The starting design is a 63-residue, three-helix minibinder set against a predicted hydrolase of the alpha/beta-hydrolase fold from Nocardioides. All structures and effects on binding described here are computed, not measured.

Target: MPAGRVSELRDRFPTGPEHGRALLLPGRAFGPSKPLLGAVEDVLLARGWAVRQVRWEVPDGLDGLRATAWVTEQTRMAATGWSDRPLLVGKSLGTRAASFARKERLDAIWLTPLLRDRRVVRAIRRSRARQLLVGGTADGLAWDGAVARSLGAEVLELPDADHGLAVRGDRQRTSAYRDRLREAVDAWLV

Starting binder: SLTLKEVQKLFQEAVKIAKKYRETGTLTEEEKSIIERAKNYLEEVNGIPNPTLEDIKEYAESF

A model of the two together, with the target as the first chain:
């Protein structure tokens, strides 16, 4: 397992009493994940959640079972010393942490989850914890709406949204969808 | 159409080639073909006009 390398961790804390702790798990790089993870982070901080951002360097050639195992180990290491029961917020590759969330019975928010991967689907289906899935109908490589609705999780499906939950060439819809994400997360946290 | 694994493989390879190009200034014909396939995917499937090597990198890293 290429698991000995420690991810860079950046912590942010709410002003006032802390209600819980979240762990933010990106795609292959944090930068392209920042618009979505940042929107969720803003809501979390406003609601009294401390946030740990995981910023990893994904090994070359990582795929399938090895990718799930690697993400699981990075998630376990990042949770150590942070929270016994973190809320997981995963984007794309980060949604491979669904196996860890199922095992540890952790609540989760999964953004652009990899619903074309049988291991991710199985983990989400088998989890007994609360989960929110957010995806776009134009994200065909990852998102499958029929699968999403079959998993027993809460679902936000955004028409025509791609893997960034954006609508190509339509800044107004993209902005509105970012607001819908914030609203859905805010409501889900209550 | 391409599967997620095929797209990921294409774009991971294209990112390596883009890095090589920044360092060496040259590409083989096979490497050019791979870059063109990735650009065509971004334009045709994602609607990104005139995609750049940076667009390839950003897309690969979003997964």
């Amino acid at each position: 397992m290429p698991a000995g390398r420690v991810s860079e961790l950046r912590d942010r804390f709410p002003t006032g009493p802390e209600h819980g702790r979240a762990l933010l798990l990106p795609g292959r790089a944090f930068g392209p994940s920042k618009p979505l993870l940042g929107a969720v982070e803003d809501v979390l901080l406003a609601r009294g959640w401390a946030v740990r951002q995981v910023r990893w360097e994904v090994p070359d050639g990582l795929d399938g079972l090895r990718a799930t195992a690697w993400v699981t180990e990075q998630t376990r290491m990042a949770a150590t010393g942070w929270s016994d029961r973190p809320l997981l917020v995963g984007k794309s590759l980060g949604t491979r942490a669904a196996s860890f969330a199922r095992k540890e019975r952790l609540d989760a928010i999964w953004l652009t989850p990899l619903l074309r991967d049988r291991r991710v689907v199985r983990a989400i289906r088998r989890s007994r914890a609360r989960q929110l899935l957010v995806g776009g109908t134009a994200d065909g490589l990852a998102w499958d709406g029929a699968v999403a609705r079959s998993l027993g999780a809460e679902v936000l499906e955004l028409p025509d949204a791609d893997h960034g939950l954006a609508v190509r060439g339509d800044r107004q819809r993209t902005s509105a969808y970012r607001d819908r994400l914030r609203e859905a997360v805010d409501a889900w946290l209550v | 159409s391409l599967t997620l694994k095929e797209v990921q493989k294409l774009f991971q390879e294209a990112v390596k080639i883009a890095k090589k190009y920044r360092e060496t200034g040259t590409l083989t014909e096979e490497e050019k073909s791979i870059i063109e396939r990735a650009k065509n995917y971004l334009e045709e499937v994602n609607g990104i006009p005139n995609p750049t090597l940076e667009d390839i990198k950003e897309y690969a890293e979003s997964f």

Binder helix 1 rests L4 and V7 on target L141, Q12 on target R28 and K16 on target D60. From helix 2, Y41 also reaches L141. The binder's C-terminal residues, E61, S62 and F63, use their backbone to hydrogen-bond with target R28, A29, K91, S92, L93 and H163, while the F63 ring lies against L141 and H163. Each candidate is built on the best design so far, the parent sequence, and compared with it.

## Candidate 1

For N46E+E61D+F63I, the predicted result is a gain in binding over the parent sequence. Binder I63 keeps the phenylalanine's contacts with target L93, L141 and H163 and adds a backbone hydrogen bond to S92, while binder S62 loses its bonds to S92 and H163. D61 behaves as E61 did. E46 makes a backbone hydrogen bond to target R168 but sits near the like charge of D162. No replacement can be credited alone, and all three carry forward.

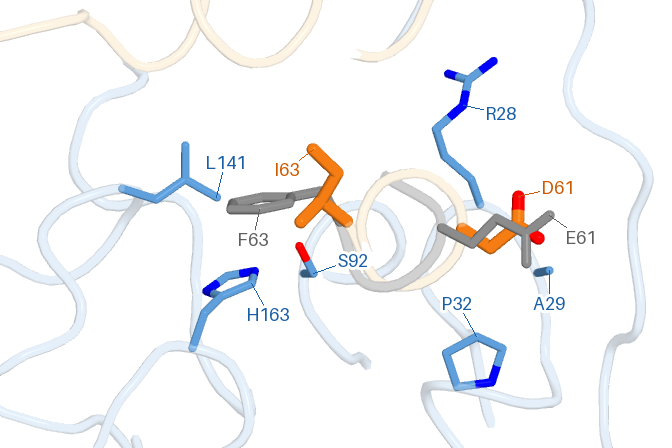
F63I and E61D near target R28, A29, S92, L141 and H163, with old side chains gray, new ones orange and target residues blue. Throughout, dashed lines are the polar contacts of just the one model drawn; the text counts only contacts that most of the models share.

## Candidate 2

I'd call L4W+Y59L a heavy loser for predicted binding. Binder L4 lies against target L114, R116 and L141 in the parent sequence, whereas Y59 only grazes L141. The variant has no reliable placement on the target. Tryptophan may be too bulky here, or losing Y59 may disturb helix 3.

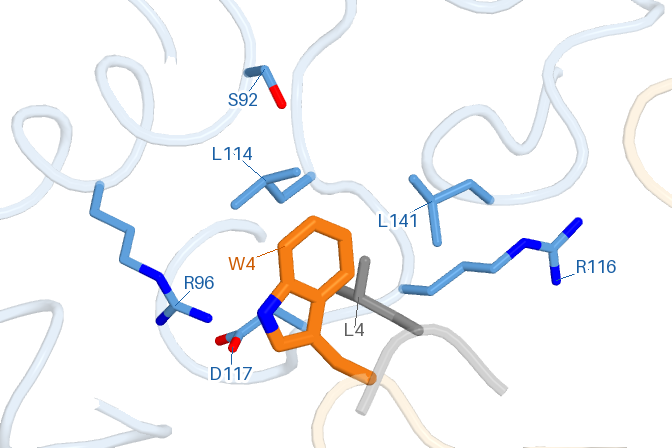
L4W beside target R96, L114, R116 and L141.

## Candidate 3

With L4V+K16A+E58L, the binder is expected to grip far more loosely than the parent sequence, and no dependable binding arrangement emerges. Valine shortens the side chain reaching target L114 and L141, alanine removes the lysine beside target D60, and binder E58 had only brushed target P32. I suspect the two helix 1 replacements, since both take away contact.

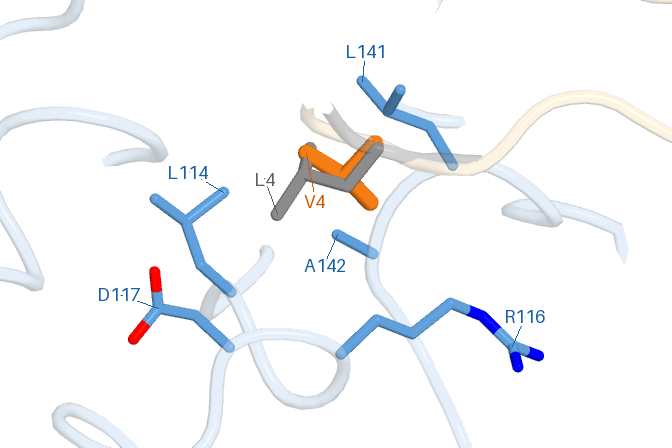
L4V, overlaid on the earlier design's pose, near target L114, R116 and L141.

## Candidate 4

The I48Q+E58I+I63Q variant shows a large predicted loss in binding and no convincing docked position. Binder I48 had rested on target R168, and I63 on L141 and H163. Putting polar amides in place of both isoleucines plausibly weakens these greasy contacts, though E58I could also contribute.

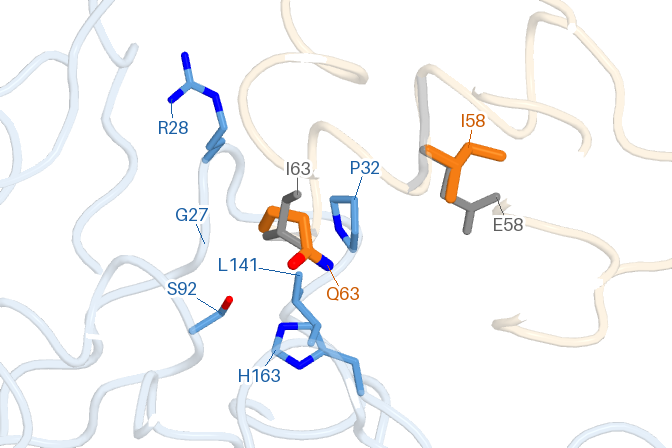
I63Q and E58I, overlaid on the earlier design's pose, near target R28, P32, L141 and H163.

## Candidate 5

I'd call K5D+Q12E+D61G a big winner for predicted binding. Binder Q12 simply leaned on target R28; E12 forms a salt bridge with it and a hydrogen bond to the backbone of target G61, despite lying against acidic D60. The binder's own G61 gives up packing on target A29 and P32 but keeps the backbone bonds to R28 and A29, suggesting that its side chain is dispensable. D5 lands near another acid, target D117. E12 offers the clearest explanation, though it is not isolated, and all three carry forward.

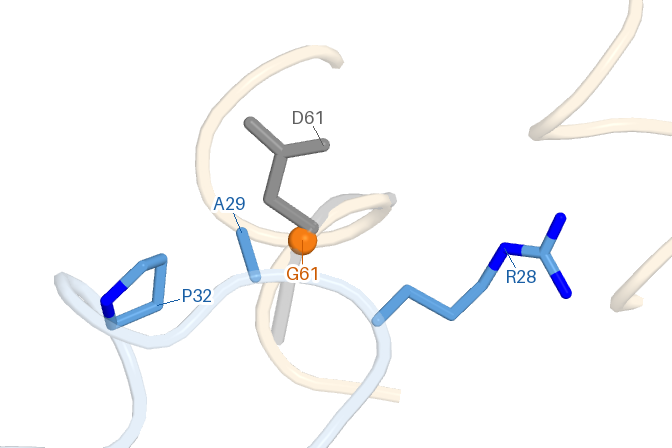
D61G beside target R28, A29 and P32.

## Candidate 6

Once L4Y+Q8A is made, the modelled grip is tighter than the parent sequence's. Binder Y4 keeps target L114 and L141 and also reaches L93, a ring spanning a patch of leucines. A8 settles against target R28, where Q8 had only skimmed R96 and L114. Binder D5 now meets target D63 and hydrogen-bonds to the G64 backbone, and binder I63 gains R28, although K16 no longer packs against target D60. Helix 1 seems to seat more snugly, and both replacements carry forward.

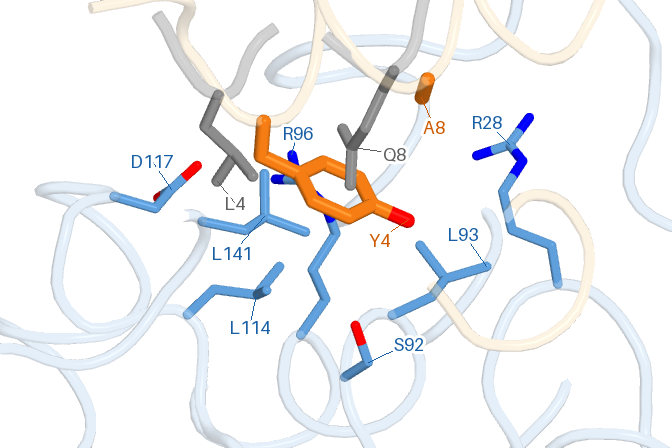
L4Y and Q8A among target R28, L93, R96, L114 and L141.

## Candidate 7

For Y4W+E58D+Y59F, the computed result is a loss in binding. Binder W4 keeps the three target leucines and adds R28 and R96, but A8 comes off R28 and the shorter D58 draws back from target P32. F59, like the tyrosine, hardly meets L141. Tryptophan can evidently be accommodated, perhaps at the cost of the neighboring fit.

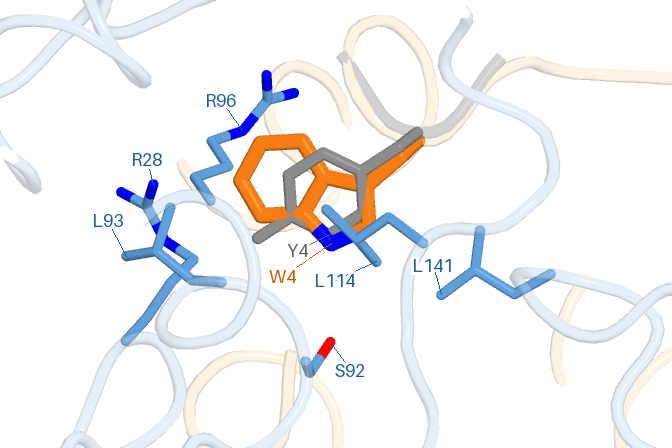
Y4W among target R28, L93, R96, L114 and L141.

## Candidate 8

I'd expect E12Y+I63Y to be a heavy loser for binding. Binder Y12 hydrogen-bonds to target D60 and the V58 backbone, giving up the bond to target G61. Y63 keeps its backbone bonds but leaves target R28, as does binder A8, and D5 slips off target D63. The two rings may push helix 1 out of its seat, outweighing the relief of charge repulsion at position 12.

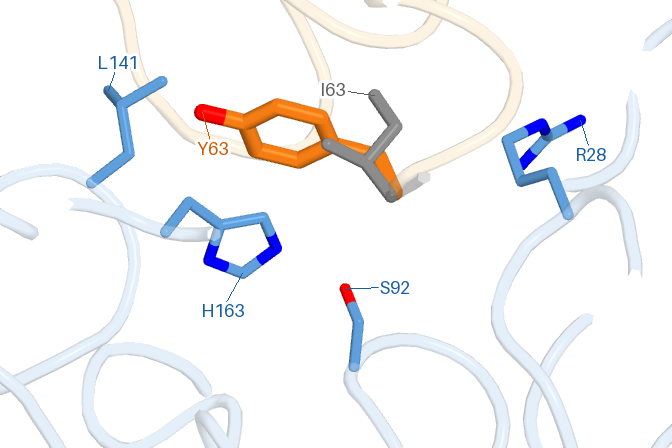
I63Y near target R28, S92, L141 and H163.

## Candidate 9

With K16F+Y59F+I63T, the predicted grip is much looser, and the binder shifts on the target. F16 cannot make the salt bridge that binder K16 forms with target D60 in the parent sequence. Neither it nor the small, polar T63 holds a lasting contact, and binder A8 and G61 both lose target R28. F59 does settle on L141, apparently too little to make up for two lost anchors.

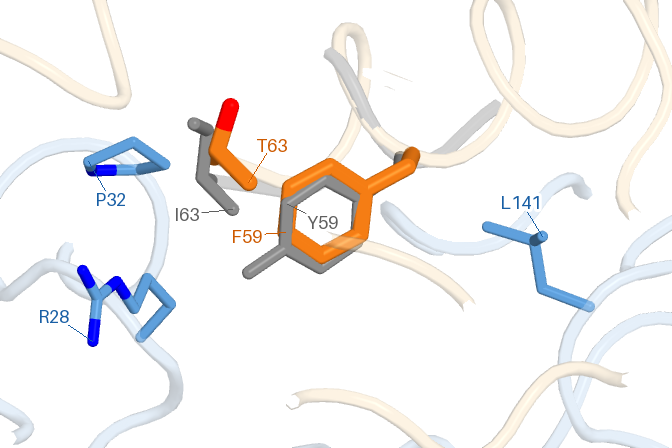
I63T and Y59F near target R28, P32 and L141, with the old binder overlaid on the new pose.

## Candidate 10

The Y4T+E46D+I63F variant gives a large predicted loss, with no trustworthy placement. Binder E46D preserves the negative charge near target D139 and D162, and phenylalanine at 63 was compatible with docking in the starting design. That leaves Y4T as my main suspect, since threonine is too short to span target L93, L114 and L141.

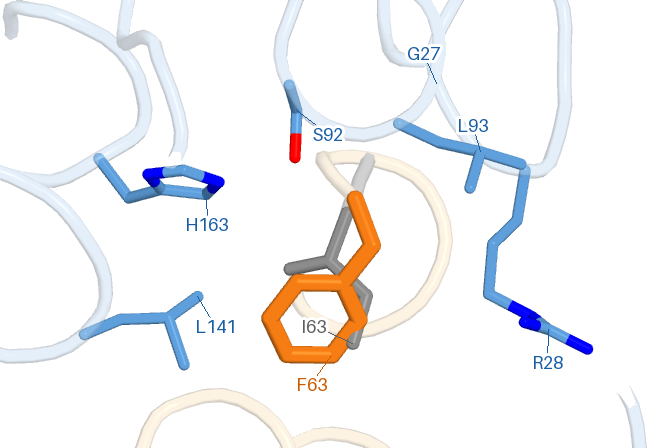
I63F near target R28, S92, L93, L141 and H163.

## Candidate 11

I'd call E12W+I63K a loser for modelled binding. Binder W12 rests on target R28 but loses the contacts with target D60 and G61. K63 retains the backbone bonds and lies along R28 and H163, yet leaves L141, a poor partner for a charged side chain. Binder S62 regains bonds to target S92 and H163, seemingly without covering those losses.

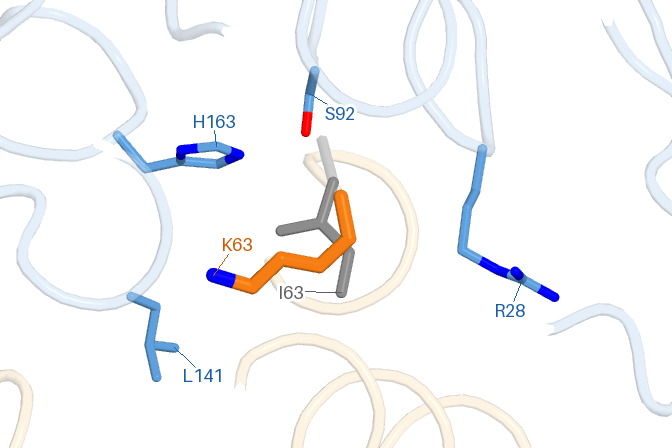
I63K near target R28, S92, L141 and H163.

## Candidate 12

Once Y4N+I63W is made, the expected grip is far looser and the binder finds no clear position. Both binder positions normally touch target L141. Asparagine puts a short polar group against the leucine patch, while tryptophan may overfill the space between target R28, L141 and H163. Either could be responsible.

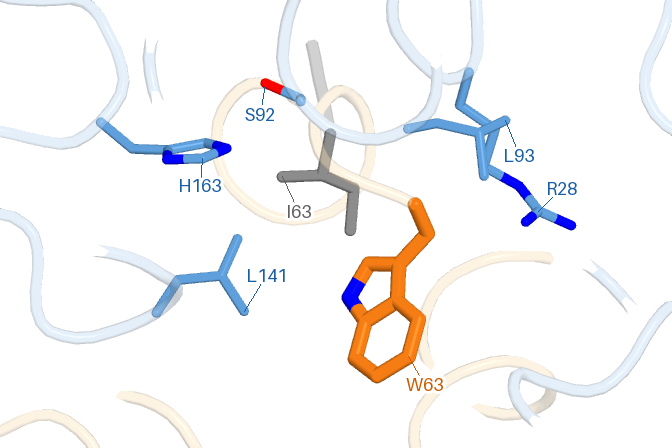
I63W near target R28, L93, L141 and H163.

## Candidate 13

For A8M+Y41M, the prediction is a loss in binding. Binder M8 keeps target R28 and extends to target D63, and E12 forms a salt bridge with R28, but binder I63 loses R28 and H163. M41 drops the tyrosine's faint contact with target L141. The longer side chain at 8 may compete with the binder's C-terminus for room around R28.

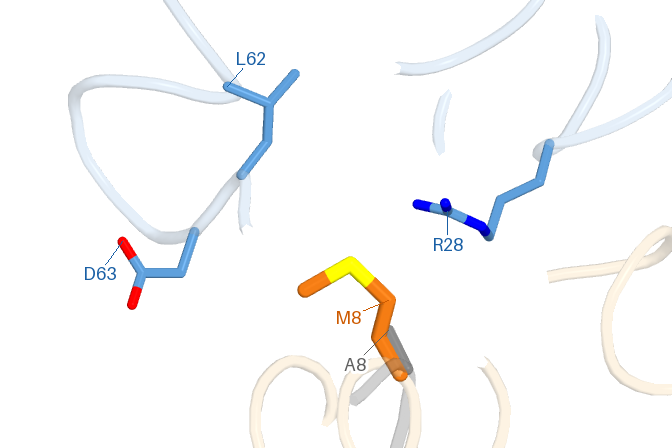
A8M beside target R28, L62 and D63.

## Candidate 14

I'd call A8E+S62D+I63M a heavy loser in the predictions. Binder E8 and E12 both form salt bridges with target R28, and D62 forms another with target K91. However, M63 loses the backbone bonds to target S92 and L93 and the contact with H163, bonding to the R28 backbone instead. Binder D5 also leaves target D63 and G64. The added charge pairs apparently cannot replace a well-seated terminus and helix.

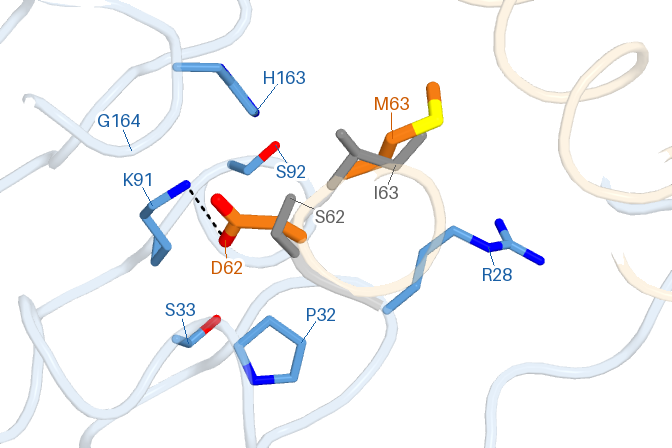
I63M and S62D near target R28, P32, K91, S92 and H163.

## Candidate 15

With E46A+S62D, the binder is predicted to grip about as tightly as the parent sequence, which is retained. A46 removes an acid near target D139 and D162. D62 keeps the backbone bond to target K91 and adds a salt bridge to it and contact with P32. Both look helpful, so the contacts do not explain the tie. It does suggest that the previous loss owed more to A8E or I63M than to S62D.

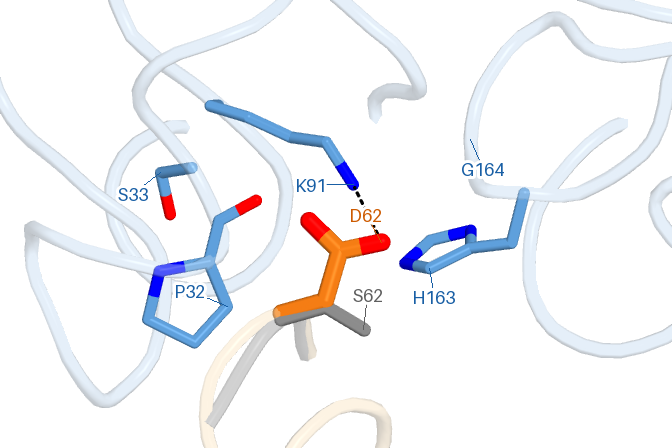
S62D beside target P32, K91 and H163.

## Candidate 16

The Y4A+E46F+I63F variant shows a large computed loss and no credible docking. Alanine strips away the binder ring that covers target L93, L114 and L141, echoing the other small residues tried at position 4. The new phenylalanines, one replacing the acid near target D139 and D162 and one at the terminus, may add to the damage.

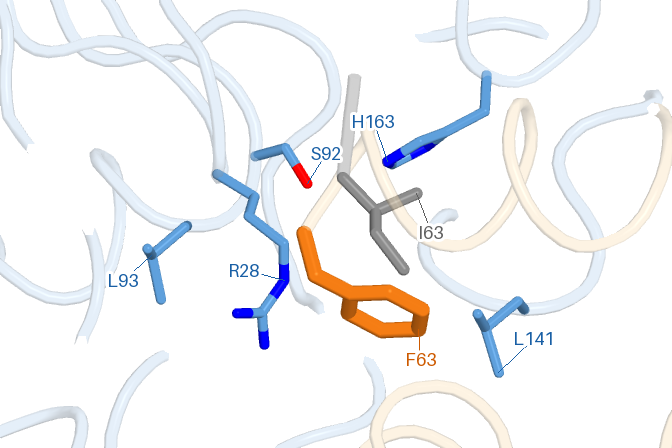
I63F beside target R28, S92, L93, L141 and H163.

## Candidate 17

I'd call V7L+E58D+S62L neutral for predicted binding, so the parent sequence stays. Binder L7 meets target L141 as valine did, and D58 retreats from target P32. L62 keeps the backbone bond to K91 and adds contact with target P32, H163 and G164. These positions may be tolerant, or small gains and losses may cancel.

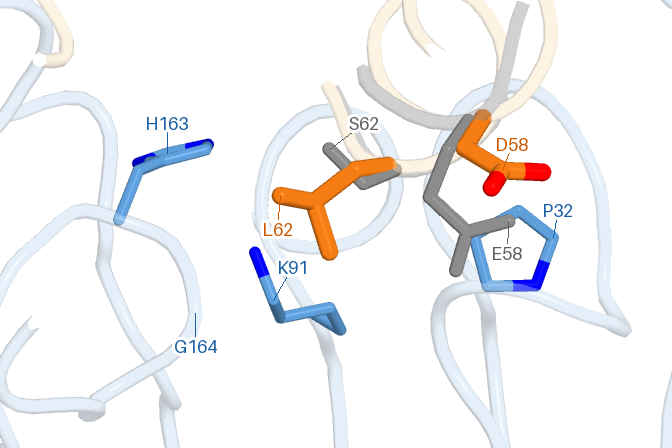
S62L and E58D near target P32, K91, H163 and G164.

## What this target wants

The best design is candidate 6, carrying L4Y+K5D+Q8A+Q12E+N46E+E61G+F63I relative to the start, and it is predicted to bind far better.

Final binder: SLTYDEVAKLFEEAVKIAKKYRETGTLTEEEKSIIERAKNYLEEVEGIPNPTLEDIKEYAGSI

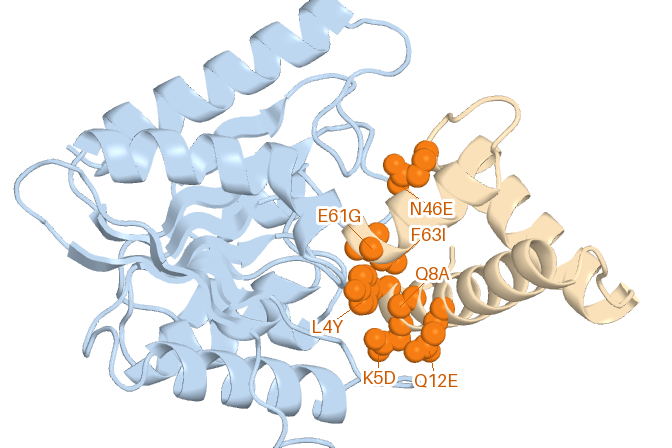
The whole final complex, with the target pale blue, the binder pale orange and side chains that differ from the start as orange spheres.

The predictions favor two hydrophobic anchors around target L141, though replacements always came in groups, so single-position preferences are inferences. Binder position 4 suits a tyrosine spanning target L93, L114 and L141. Leucine is workable, tryptophan appears only in poorer candidates, and every candidate with a smaller residue there loses its placement. Position 63 suits isoleucine, fitted among target R28, L141 and H163 with its backbone bonded to S92 and L93. Polar, charged, aromatic and methionine replacements for that isoleucine all accompany predicted losses.

Along binder helix 1, the favored pattern is D5 near target R96 and the G64 backbone, an aliphatic residue at 7 on L141, a small A8 against R28, E12 reaching the target G61 backbone, and K16 paired with D60. Binder positions 61 and 62 seem to work mainly through their backbone: glycine serves at 61, and 62 accepts serine, aspartate or leucine. Position 46 does not appear to need its acid. The predictions argue against enlarging position 8, putting aromatics at 12 or 16, and adding salt bridges or packing that unseat helix 1 or the C-terminal backbone.